Q: What is the target, and where does the binder sit?

A: It is a dihydrodipicolinate synthase family protein from Enterococcus. The site spans its N-terminal segment and nearby loops, strands and helices. Structures and binding effects here are all computed estimates that would need experiments to confirm.

Q: The target sequence is: MKMKLNGIYAAMLTPLTEEGGIDVSALKRMVDFYIEKNITGLFAVSSVGEAAHFDVKEAQTILETVKAASAGKLQLFAGVTATTSSKAIEVGKIAEGFGYDGIVSAPPYFYQPSDDAILAYFEDINTHVDLPMIVYNVPLFAPVLSKELLMSVAKLDKVIGVKESSGNLVDVLHILDMLEDEKLETSFLIGREEMYLSSLLAGADGCMVATAGIVPEAYQKIEELYLAGKINEAVQVQKVILPLLRECFKVNFPAGFKIALAARGLDTPVYVKRKLSEQEQQDLARSEETIKQEVARILTFVGNY

The starting design, a 71-residue minibinder, is: MSDKWEYLVKDRAGEVVEVSTDPNYAVEAAQRLAEGKGKAPELPDGATRRQRSARRKFAYRYYFISRRKRA

Predicted structure:
Amino acid sequence: MKMKLNGIYAAMLTPLTEEGGIDVSALKRMVDFYIEKNITGLFAVSSVGEAAHFDVKEAQTILETVKAASAGKLQLFAGVTATTSSKAIEVGKIAEGFGYDGIVSAPPYFYQPSDDAILAYFEDINTHVDLPMIVYNVPLFAPVLSKELLMSVAKLDKVIGVKESSGNLVDVLHILDMLEDEKLETSFLIGREEMYLSSLLAGADGCMVATAGIVPEAYQKIEELYLAGKINEAVQVQKVILPLLRECFKVNFPAGFKIALAARGLDTPVYVKRKLSEQEQQDLARSEETIKQEVARILTFVGNY
Amino acid sequence: MSDKWEYLVKDRAGEVVEVSTDPNYAVEAAQRLAEGKGKAPELPDGATRRQRSARRKFAYRYYFISRRKRA
């Protein structure tokens, strides 16, 4: 019997100093905010959190800070995706040592491994890290997990969940049906904000998304309305989030989301780990005010709804 | 069930309200405790995945489950 996941998980941004170090004080303020908002749990060292840009020591600093600040009030998942299973295991053991509730891994990125090699990557992590694992399909950033390969990985004994970010509703429907047909106890978390309500209707257990860490009130309203059977109203809240997402995707990932988080008044910085081009900086400057306005519009809508 | 793990049902203040070595019992306890907080979605005979998930989702508004190694 597997631990079951359900609810609203924030895929965390990673606040940075201007010099590119981890802004520990801002990270603590973010965790305090998530406790106050009653978010179910956190995904630290996430894709939107710039995980691919950090070394093991930086990942350790993030994981330690988030664990300490959470004060036992949130479920905690650590991102461990790497180009090799040995590196994923190294970060996974750090998370284990801090007492995280689980790990999250996509397939190994950069090189294009075969399906057999992807399965072996997950098997090696499953053997050597003594934490539950969420398997993360994110074709934007990592090799694709076909629904058949995903089902094979989901049968590993420490795999308790799937984070599905393909944006492919057809695959989501088949995966949920296949999980039921095979009587797997695997939890299903949608990783695409646009599909939160539709995934709930299909049988998903919740979400693990960036903007749940920015406008959790909107996701909580969708969940509340869904549970109350008020689906037409839930559709309106789902729609109100979409313009923010469109604007954030016009600019550097994740800088647009960092601007959005800064609009929450937590004094979080907007720096990103890699150097932005002049064009990217201009694009951010053009979108900054719209992003802030969309956050305010979402909060005003949800607050009156 | 491995005897090296225990499952904690916590309220949103972080206080442990149930402990079990069985994760099923922990989920069931969270659902029982949540019935005192409001009207939980009903779970009919032959409930679908969606219906079972909705009942857990209601419970997880008030509680969550974490895991620690036994001493």
């Amino acid at each position: 019997m597997k631990m079951k996941l359900n609810g609203i998980y924030a895929a965390m941004l990673t606040p940075l100093t201007e010099e590119g170090g981890i802004d520990v004080s801002a990270l603590k303020r973010m965790v305090d905010f998530y406790i106050e908002k009653n978010i179910t749990g956190l995904f630290a060292v996430s894709s939107v959190g710039e995980a691919a840009h950090f070394d093991v020591k930086e990942a350790q600093t993030i994981l330690e800070t988030v664990k300490a600040a959470s004060a036992g009030k949130l479920q905690l998942f650590a991102g461990v995706t790497a180009t090799t299973s040995s590196k994923a295991i190294e970060v996974g053991k750090i998370a284990e040592g801090f007492g995280y509730d689980g790990i999250v891994s996509a397939p190994p990125y950069f090189y294009q491994p075969s399906d057999d090699a992807i399965l072996a990557y997950f098997e090696d992590i499953n053997t050597h890290v003594d934490l539950p694992m969420i398997v993360y399909n994110v074709p934007l950033f990592a090799p694709v997990l076909s629904k058949e390969l995903l089902m094979s990985v989901a049968k590993l004994d420490k795999v308790i969940g799937v984070k599905e970010s393909s944006g492919n509703l057809v695959d989501v429907l088949h995966i949920l049906d296949m999980l039921e047909d095979e009587k797997l106890e695997t939890s299903f978390l949608i990783g695409r904000e646009e599909m939160y309500l539709s995934s709930l209707l299909a049988g998903a257990d919740g979400c693990m998304v960036a903007t749940a860490g920015i406008v959790p009130e909107a996701y909580q309203k969708i969940e509340e309305l869904y549970l109350a059977g008020k689906i037409n109203e839930a559709v309106q809240v789902q729609k109100v989030i979409l313009p923010l997402l469109r604007e954030c995707f016009k600019v550097n990932f994740p800088a647009g989301f960092k601007i959005a988080l800064a609009a929450r008044g937590l004094d979080t910085p907007v720096y990103v780990k890699r150097k932005l081009s002049e064009q990217e900086q201009q694009d951010l400057a053009r979108s900054e005010e719209t992003i802030k306005q969309e956050v305010a519009r979402i909060l005003t809508f949800v607050g009156n709804y | 069930m491995s005897d090296k793990w225990e499952y904690l049902v916590k309220d949103r203040a972080g206080e442990v309200v149930e402990v079990s070595t069985d994760p099923n019992y922990a989920v069931e306890a969270a659902q029982r405790l949540a019935e005192g907080k409001g009207k939980a979605p009903e779970l009919p005979d032959g409930a679908t995945r969606r219906q079972r998930s909705a009942r857990r989702k209601f419970a997880y508004r008030y509680y969550f489950i974490s895991r620690r190694k036994r001493a």

What does the first round, Lys39Asn + Arg67Ile, do to this binder?

A: Lys39 has no steady target contact. Arg67, on the third strand, hydrogen-bonds to the backbone of target Asp130 and rests against Pro132. The pair is predicted to boost binding and becomes the working design. Asn39 stays out of contact, while Ile67 packs against target Met3, Asp101 and Pro132, and its backbone hydrogen-bonds to Asp101. A branched hydrophobic residue plausibly suits both the strand and this partly nonpolar patch, though neither mutation is tested alone.

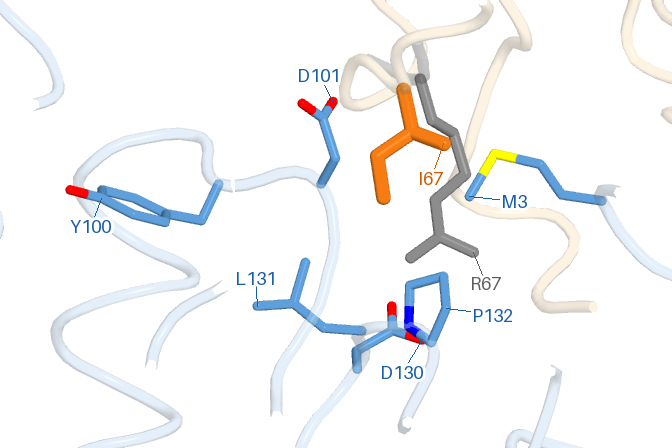
Arg67Ile near target Met3, Asp101, Asp130 and Pro132, with the old side chain gray, the new one orange and target residues blue. These views use one predicted model apiece and draw its polar contacts as dashes; a bond that most other predictions lack is treated as absent in the text.

Q: What about Pro23Asn + Ser66Asp?

A: Pro23, in the first helix, lies against target Met1 and Lys2, and Ser66 hydrogen-bonds to target Asp101. Together the mutations are predicted to diminish binding sharply. Asn23 trades its packing for a hydrogen bond to the Lys2 backbone, and Asp66 puts a negative charge beside Asp101. Lost packing and repulsion could both contribute.

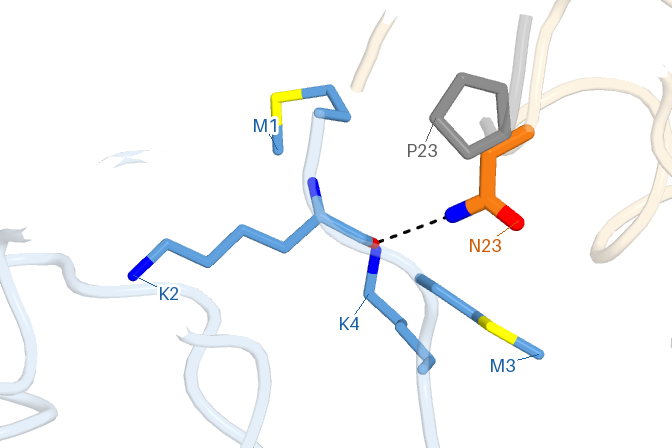
Pro23Asn beside target Met1, Lys2, Met3 and Lys4.

Q: And Ala13Tyr + Ser53Ile?

A: Ala13, in a loop, grazes target Lys73. Ser53, in the second helix, hydrogen-bonds to target Asn6 and Asp205. Binding is predicted to diminish greatly, and the complex cannot be placed reliably enough to read new contacts. Isoleucine is bulkier and lacks serine's hydroxyl, which may disrupt this polar spot, but Tyr13 could also be responsible.

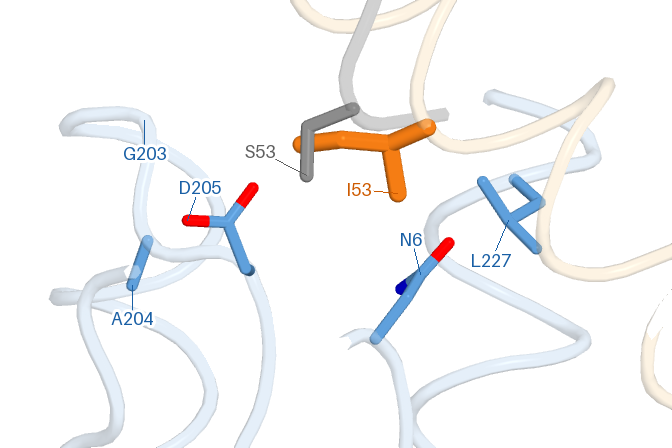
Ser53Ile with target Asn6, Ala204 and Asp205.

Q: How does Arg12Ala + Phe64Tyr fare?

A: Arg12 leans on target Asn38, and Phe64 covers target Lys73, Leu74 and Gln75. This pair is predicted to diminish binding substantially. Ala12 hardly reaches Asn38. Tyr64 keeps the ring's packing and adds hydrogen bonds to the backbone of target Gly72, Lys73 and Leu74. Either losing the arginine or accommodating the hydroxyl may cost more than those bonds return.

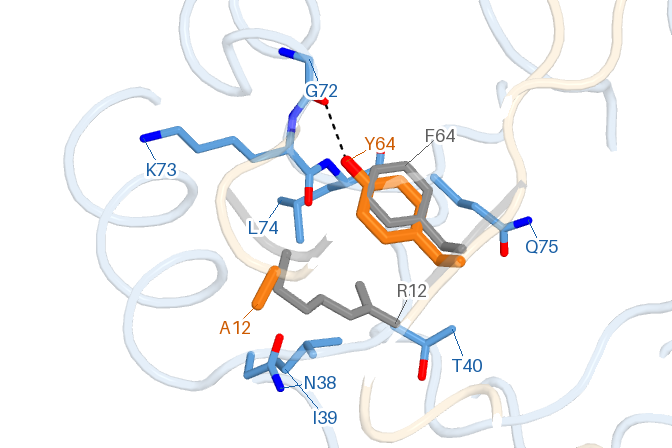
Arg12Ala and Phe64Tyr with target Asn38, Gly72, Lys73, Leu74 and Gln75.

Q: What happens with Thr21Pro + Leu43Val?

A: Both are loop positions without steady target contact. The mutations are predicted to boost binding, so they join the working design. Neither new residue engages the target, but binder Lys57 gains a hydrogen bond to target Asn6 and binder Arg61 a salt bridge to target Glu223, while some other contacts fade. Proline might stiffen its loop, though the contacts offer no direct explanation.

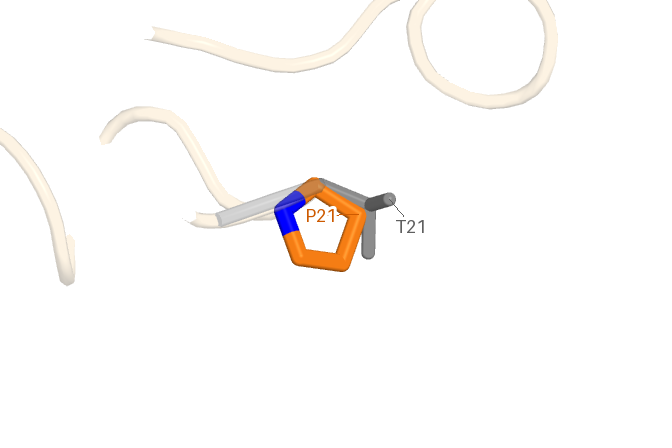
Thr21Pro, with no target residue near enough to draw.

Q: What does Arg49Tyr do?

A: Arg49, in the second helix, forms a salt bridge with target Asp205, hydrogen-bonds to the backbone of Thr186 and Gly203, and packs against Leu176. Replacing it is predicted to diminish binding severely. Tyr49 instead lies against target Lys4 and Glu185 and hydrogen-bonds to Ser187. A neutral ring probably cannot replace a charged group that pairs with a carboxylate while donating to backbone oxygens.

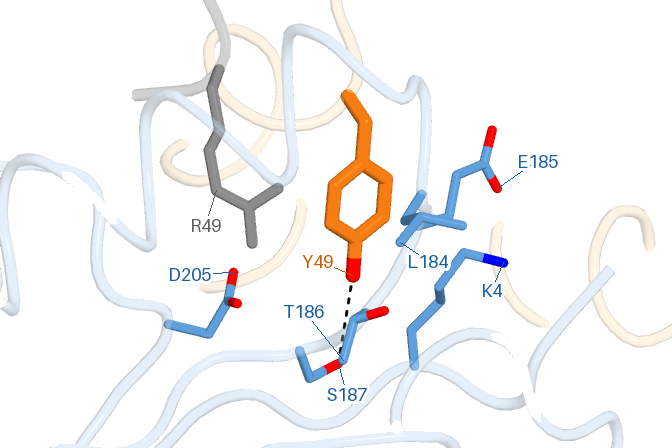
Arg49Tyr, with the old binder laid onto the new pose, near target Lys4, Glu185, Thr186, Ser187 and Asp205.

Q: And Leu8Val + Lys57Leu?

A: Leu8 has no lasting target contact. Lys57 hydrogen-bonds to target Asn6 and the Asp205 backbone, and lies along Glu223 and Leu227. Predicted binding is essentially unchanged, so the working design stays. Val8 remains out of contact, and Leu57 packs against target Asn6, Glu223, Tyr226 and Leu227. Nonpolar contact may make up for the lost hydrogen bonds.

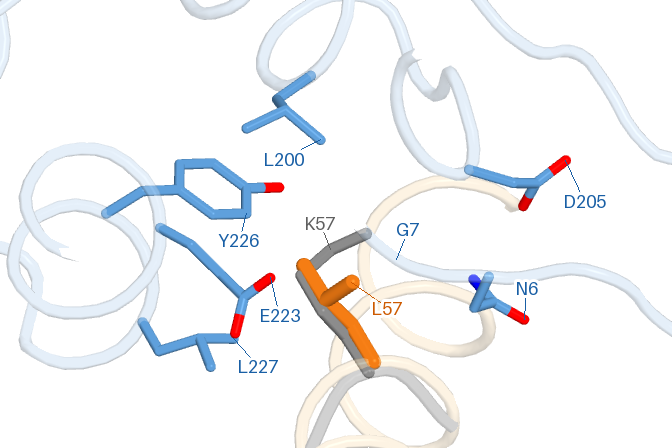
Lys57Leu among target Asn6, Asp205, Glu223, Tyr226 and Leu227.

Q: What about Arg50Phe + Lys57Leu?

A: Arg50 rests on target Leu201 and Tyr226, and Lys57 starts with the contacts just described. This combination is predicted to diminish binding markedly. Leu57 packs as in the previous round, while Phe50 only brushes target Leu200, Leu201, Gly203 and Tyr226. Since Leu57 is tolerated alongside Val8, suspicion falls on Phe50, whose rigid ring may fit poorly.

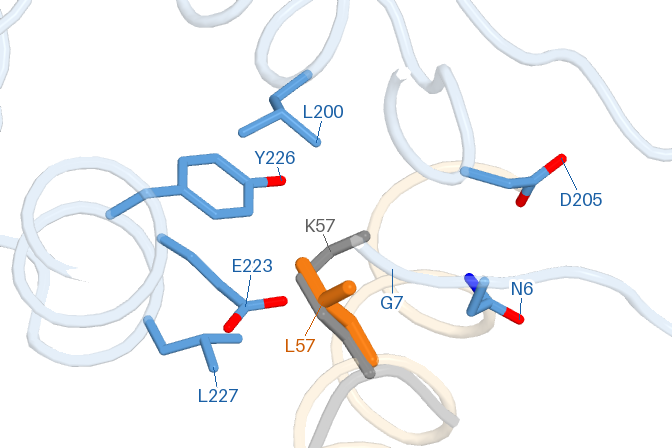
Lys57Leu with target Asn6, Glu223, Tyr226 and Leu227.

Q: How does Arg50Met + Tyr60Glu turn out?

A: Arg50 again starts against target Leu201 and Tyr226. Tyr60 hydrogen-bonds to the backbone of target Lys4 and packs against Leu5 and Asn6. The pair is predicted to diminish binding considerably. Met50 scarcely meets Tyr226, Glu60 sits near the like-charged target Glu223, and binder Ser53 loses its hydrogen bonds to Asn6. Repulsion is a plausible cause, but the mutations cannot be separated.

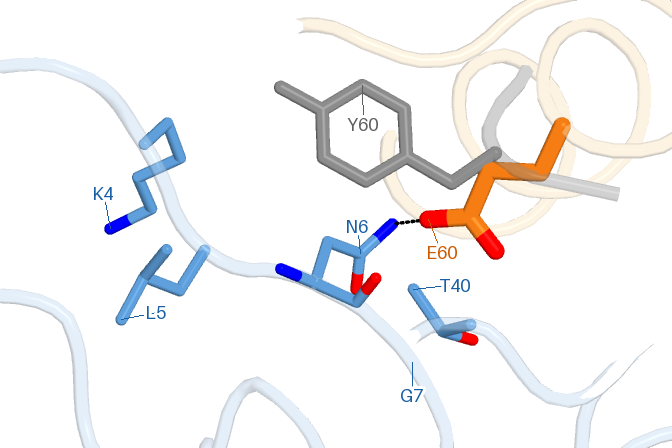
Tyr60Glu near target Lys4, Leu5 and Asn6.

Q: And Asn24Asp + Arg50Ala?

A: Asn24 touches target Met1, and Arg50 has the same packing as before. Binding is predicted to hold about level, and neither mutation is kept. Asp24 gains a salt bridge to target Lys4 but approaches Glu185, so attraction and repulsion may cancel. Ala50 makes only glancing contact, suggesting that arginine's packing is dispensable here, unless Asp24 compensates.

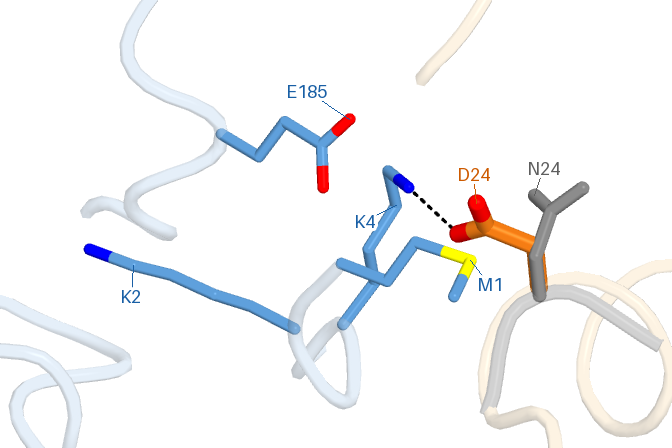
Asn24Asp with target Met1, Lys4 and Glu185.

Q: What comes of Arg49Pro + Arg50Glu?

A: Arg49 holds target Asp205 and the nearby backbone, while Arg50 lies on target Leu201 and Tyr226. Changing both is predicted to diminish binding steeply. Pro49 just grazes target Glu180, Glu50 has no steady contact, and binder Ser53 loses its hydrogen bond to Asp205. Losing Arg49 is a likely cause, as with tyrosine, and proline may also distort the helix.

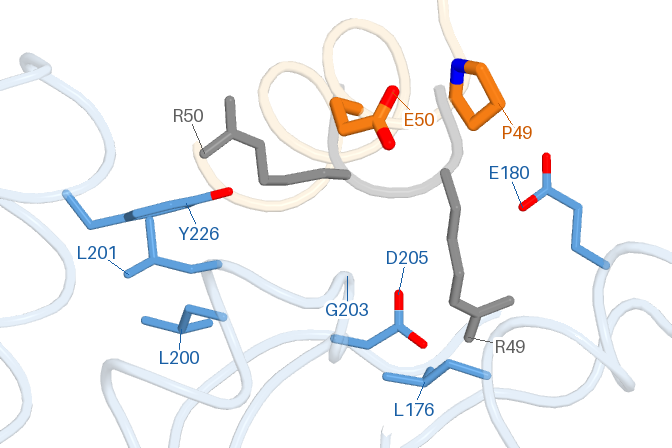
Arg49Pro and Arg50Glu near target Leu176, Glu180, Leu201, Asp205 and Tyr226.

Q: What about Met1Ala + Pro23Tyr?

A: The binder's Met1 packs against target Lys158, and its Pro23 against target Met1, Lys2 and Met3. The mutations are predicted to diminish binding by a wide margin. Ala1 only skims target Asp157. Tyr23 contacts target Met1, Met3 and Lys4, hydrogen-bonding to the Lys4 backbone, while binder Tyr7 loses its hold on Met3. Proline may fit this segment better, though the shortened first residue could matter too.

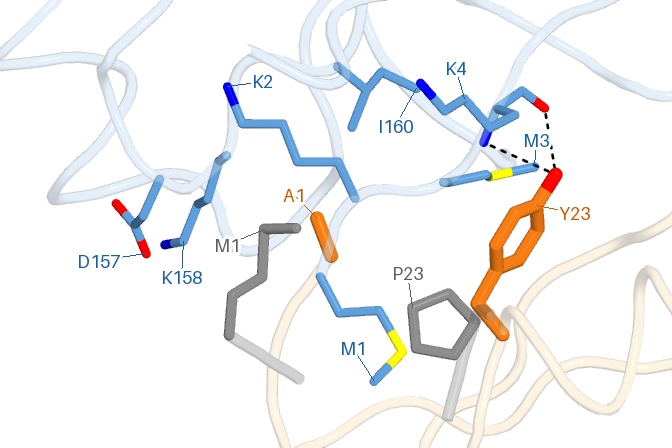
Met1Ala and Pro23Tyr with target Met1, Met3, Lys4, Asp157 and Lys158.

Q: What does Val27Asp do?

A: Val27, in the first helix, is only just in touch with target Lys4. The mutation is predicted to boost binding and enters the working design. Asp27 packs against Lys4, and binder Arg12 gains a hydrogen bond to the backbone of target Thr40. Meanwhile binder Arg56 loses its salt bridge to target Asp205, and binder Tyr60 its hydrogen bond to Lys4. A negative charge near the lysine probably helps, although no salt bridge appears between them.

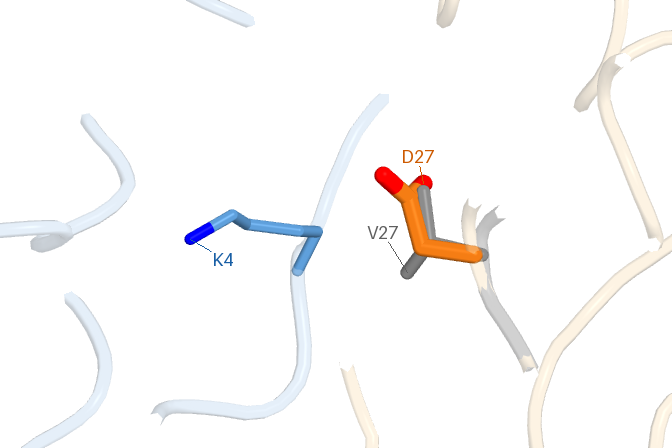
Val27Asp beside target Lys4.

Q: And Arg50Ala + Ser66Thr?

A: Arg50 packs on target Leu201 and Tyr226 and now also hydrogen-bonds to Tyr226. Ser66 hydrogen-bonds to target Asp101. Predicted binding hardly moves, so the working design stands. Ala50 again makes faint contact, and Thr66 rests against Asp101 without the hydrogen bond. Both positions seem to tolerate a small, uncharged residue.

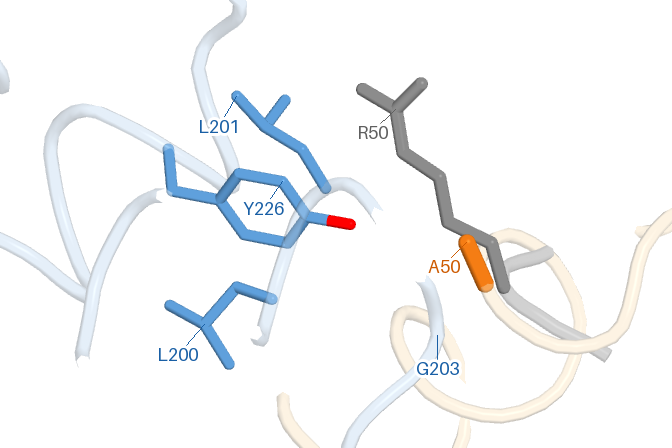
Arg50Ala near target Leu200, Leu201, Gly203 and Tyr226.

Q: Which design is best overall?

A: The one carrying Thr21Pro + Val27Asp + Lys39Asn + Leu43Val + Arg67Ile. Together these are predicted to boost binding greatly over the start, with a confidently modelled interface.

Its sequence is: MSDKWEYLVKDRAGEVVEVSPDPNYADEAAQRLAEGKGNAPEVPDGATRRQRSARRKFAYRYYFISIRKRA

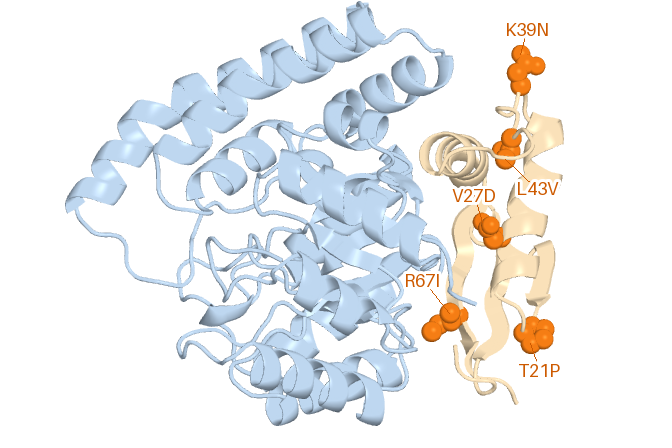
The final complex, with the target pale blue, the binder pale orange and side chains that differ from the start as orange spheres.

Q: What does this target want from a binder?

A: The predictions favor arginine at binder position 49, pairing with target Asp205 and the neighboring backbone, and aspartate at 27, beside target Lys4. Single mutations support both choices.

The other preferences come from paired mutations and are less certain. They favor a small hydrogen-bonding serine at 53 for target Asn6 and Asp205, a hydrophobic isoleucine at 67 against target Met3 and Pro132, and proline at 23 on the target's N-terminal segment. They also favor keeping the binder's Met1, Arg12, Tyr60 and Phe64. Position 57 appears to accept lysine or leucine, 66 serine or threonine, and 50 arginine or alanine.

The predictions argue against replacing Arg49, putting phenylalanine at 50, adding bulk at 53, or placing acidic side chains at 60 and 66, near the target's own Glu223 and Asp101.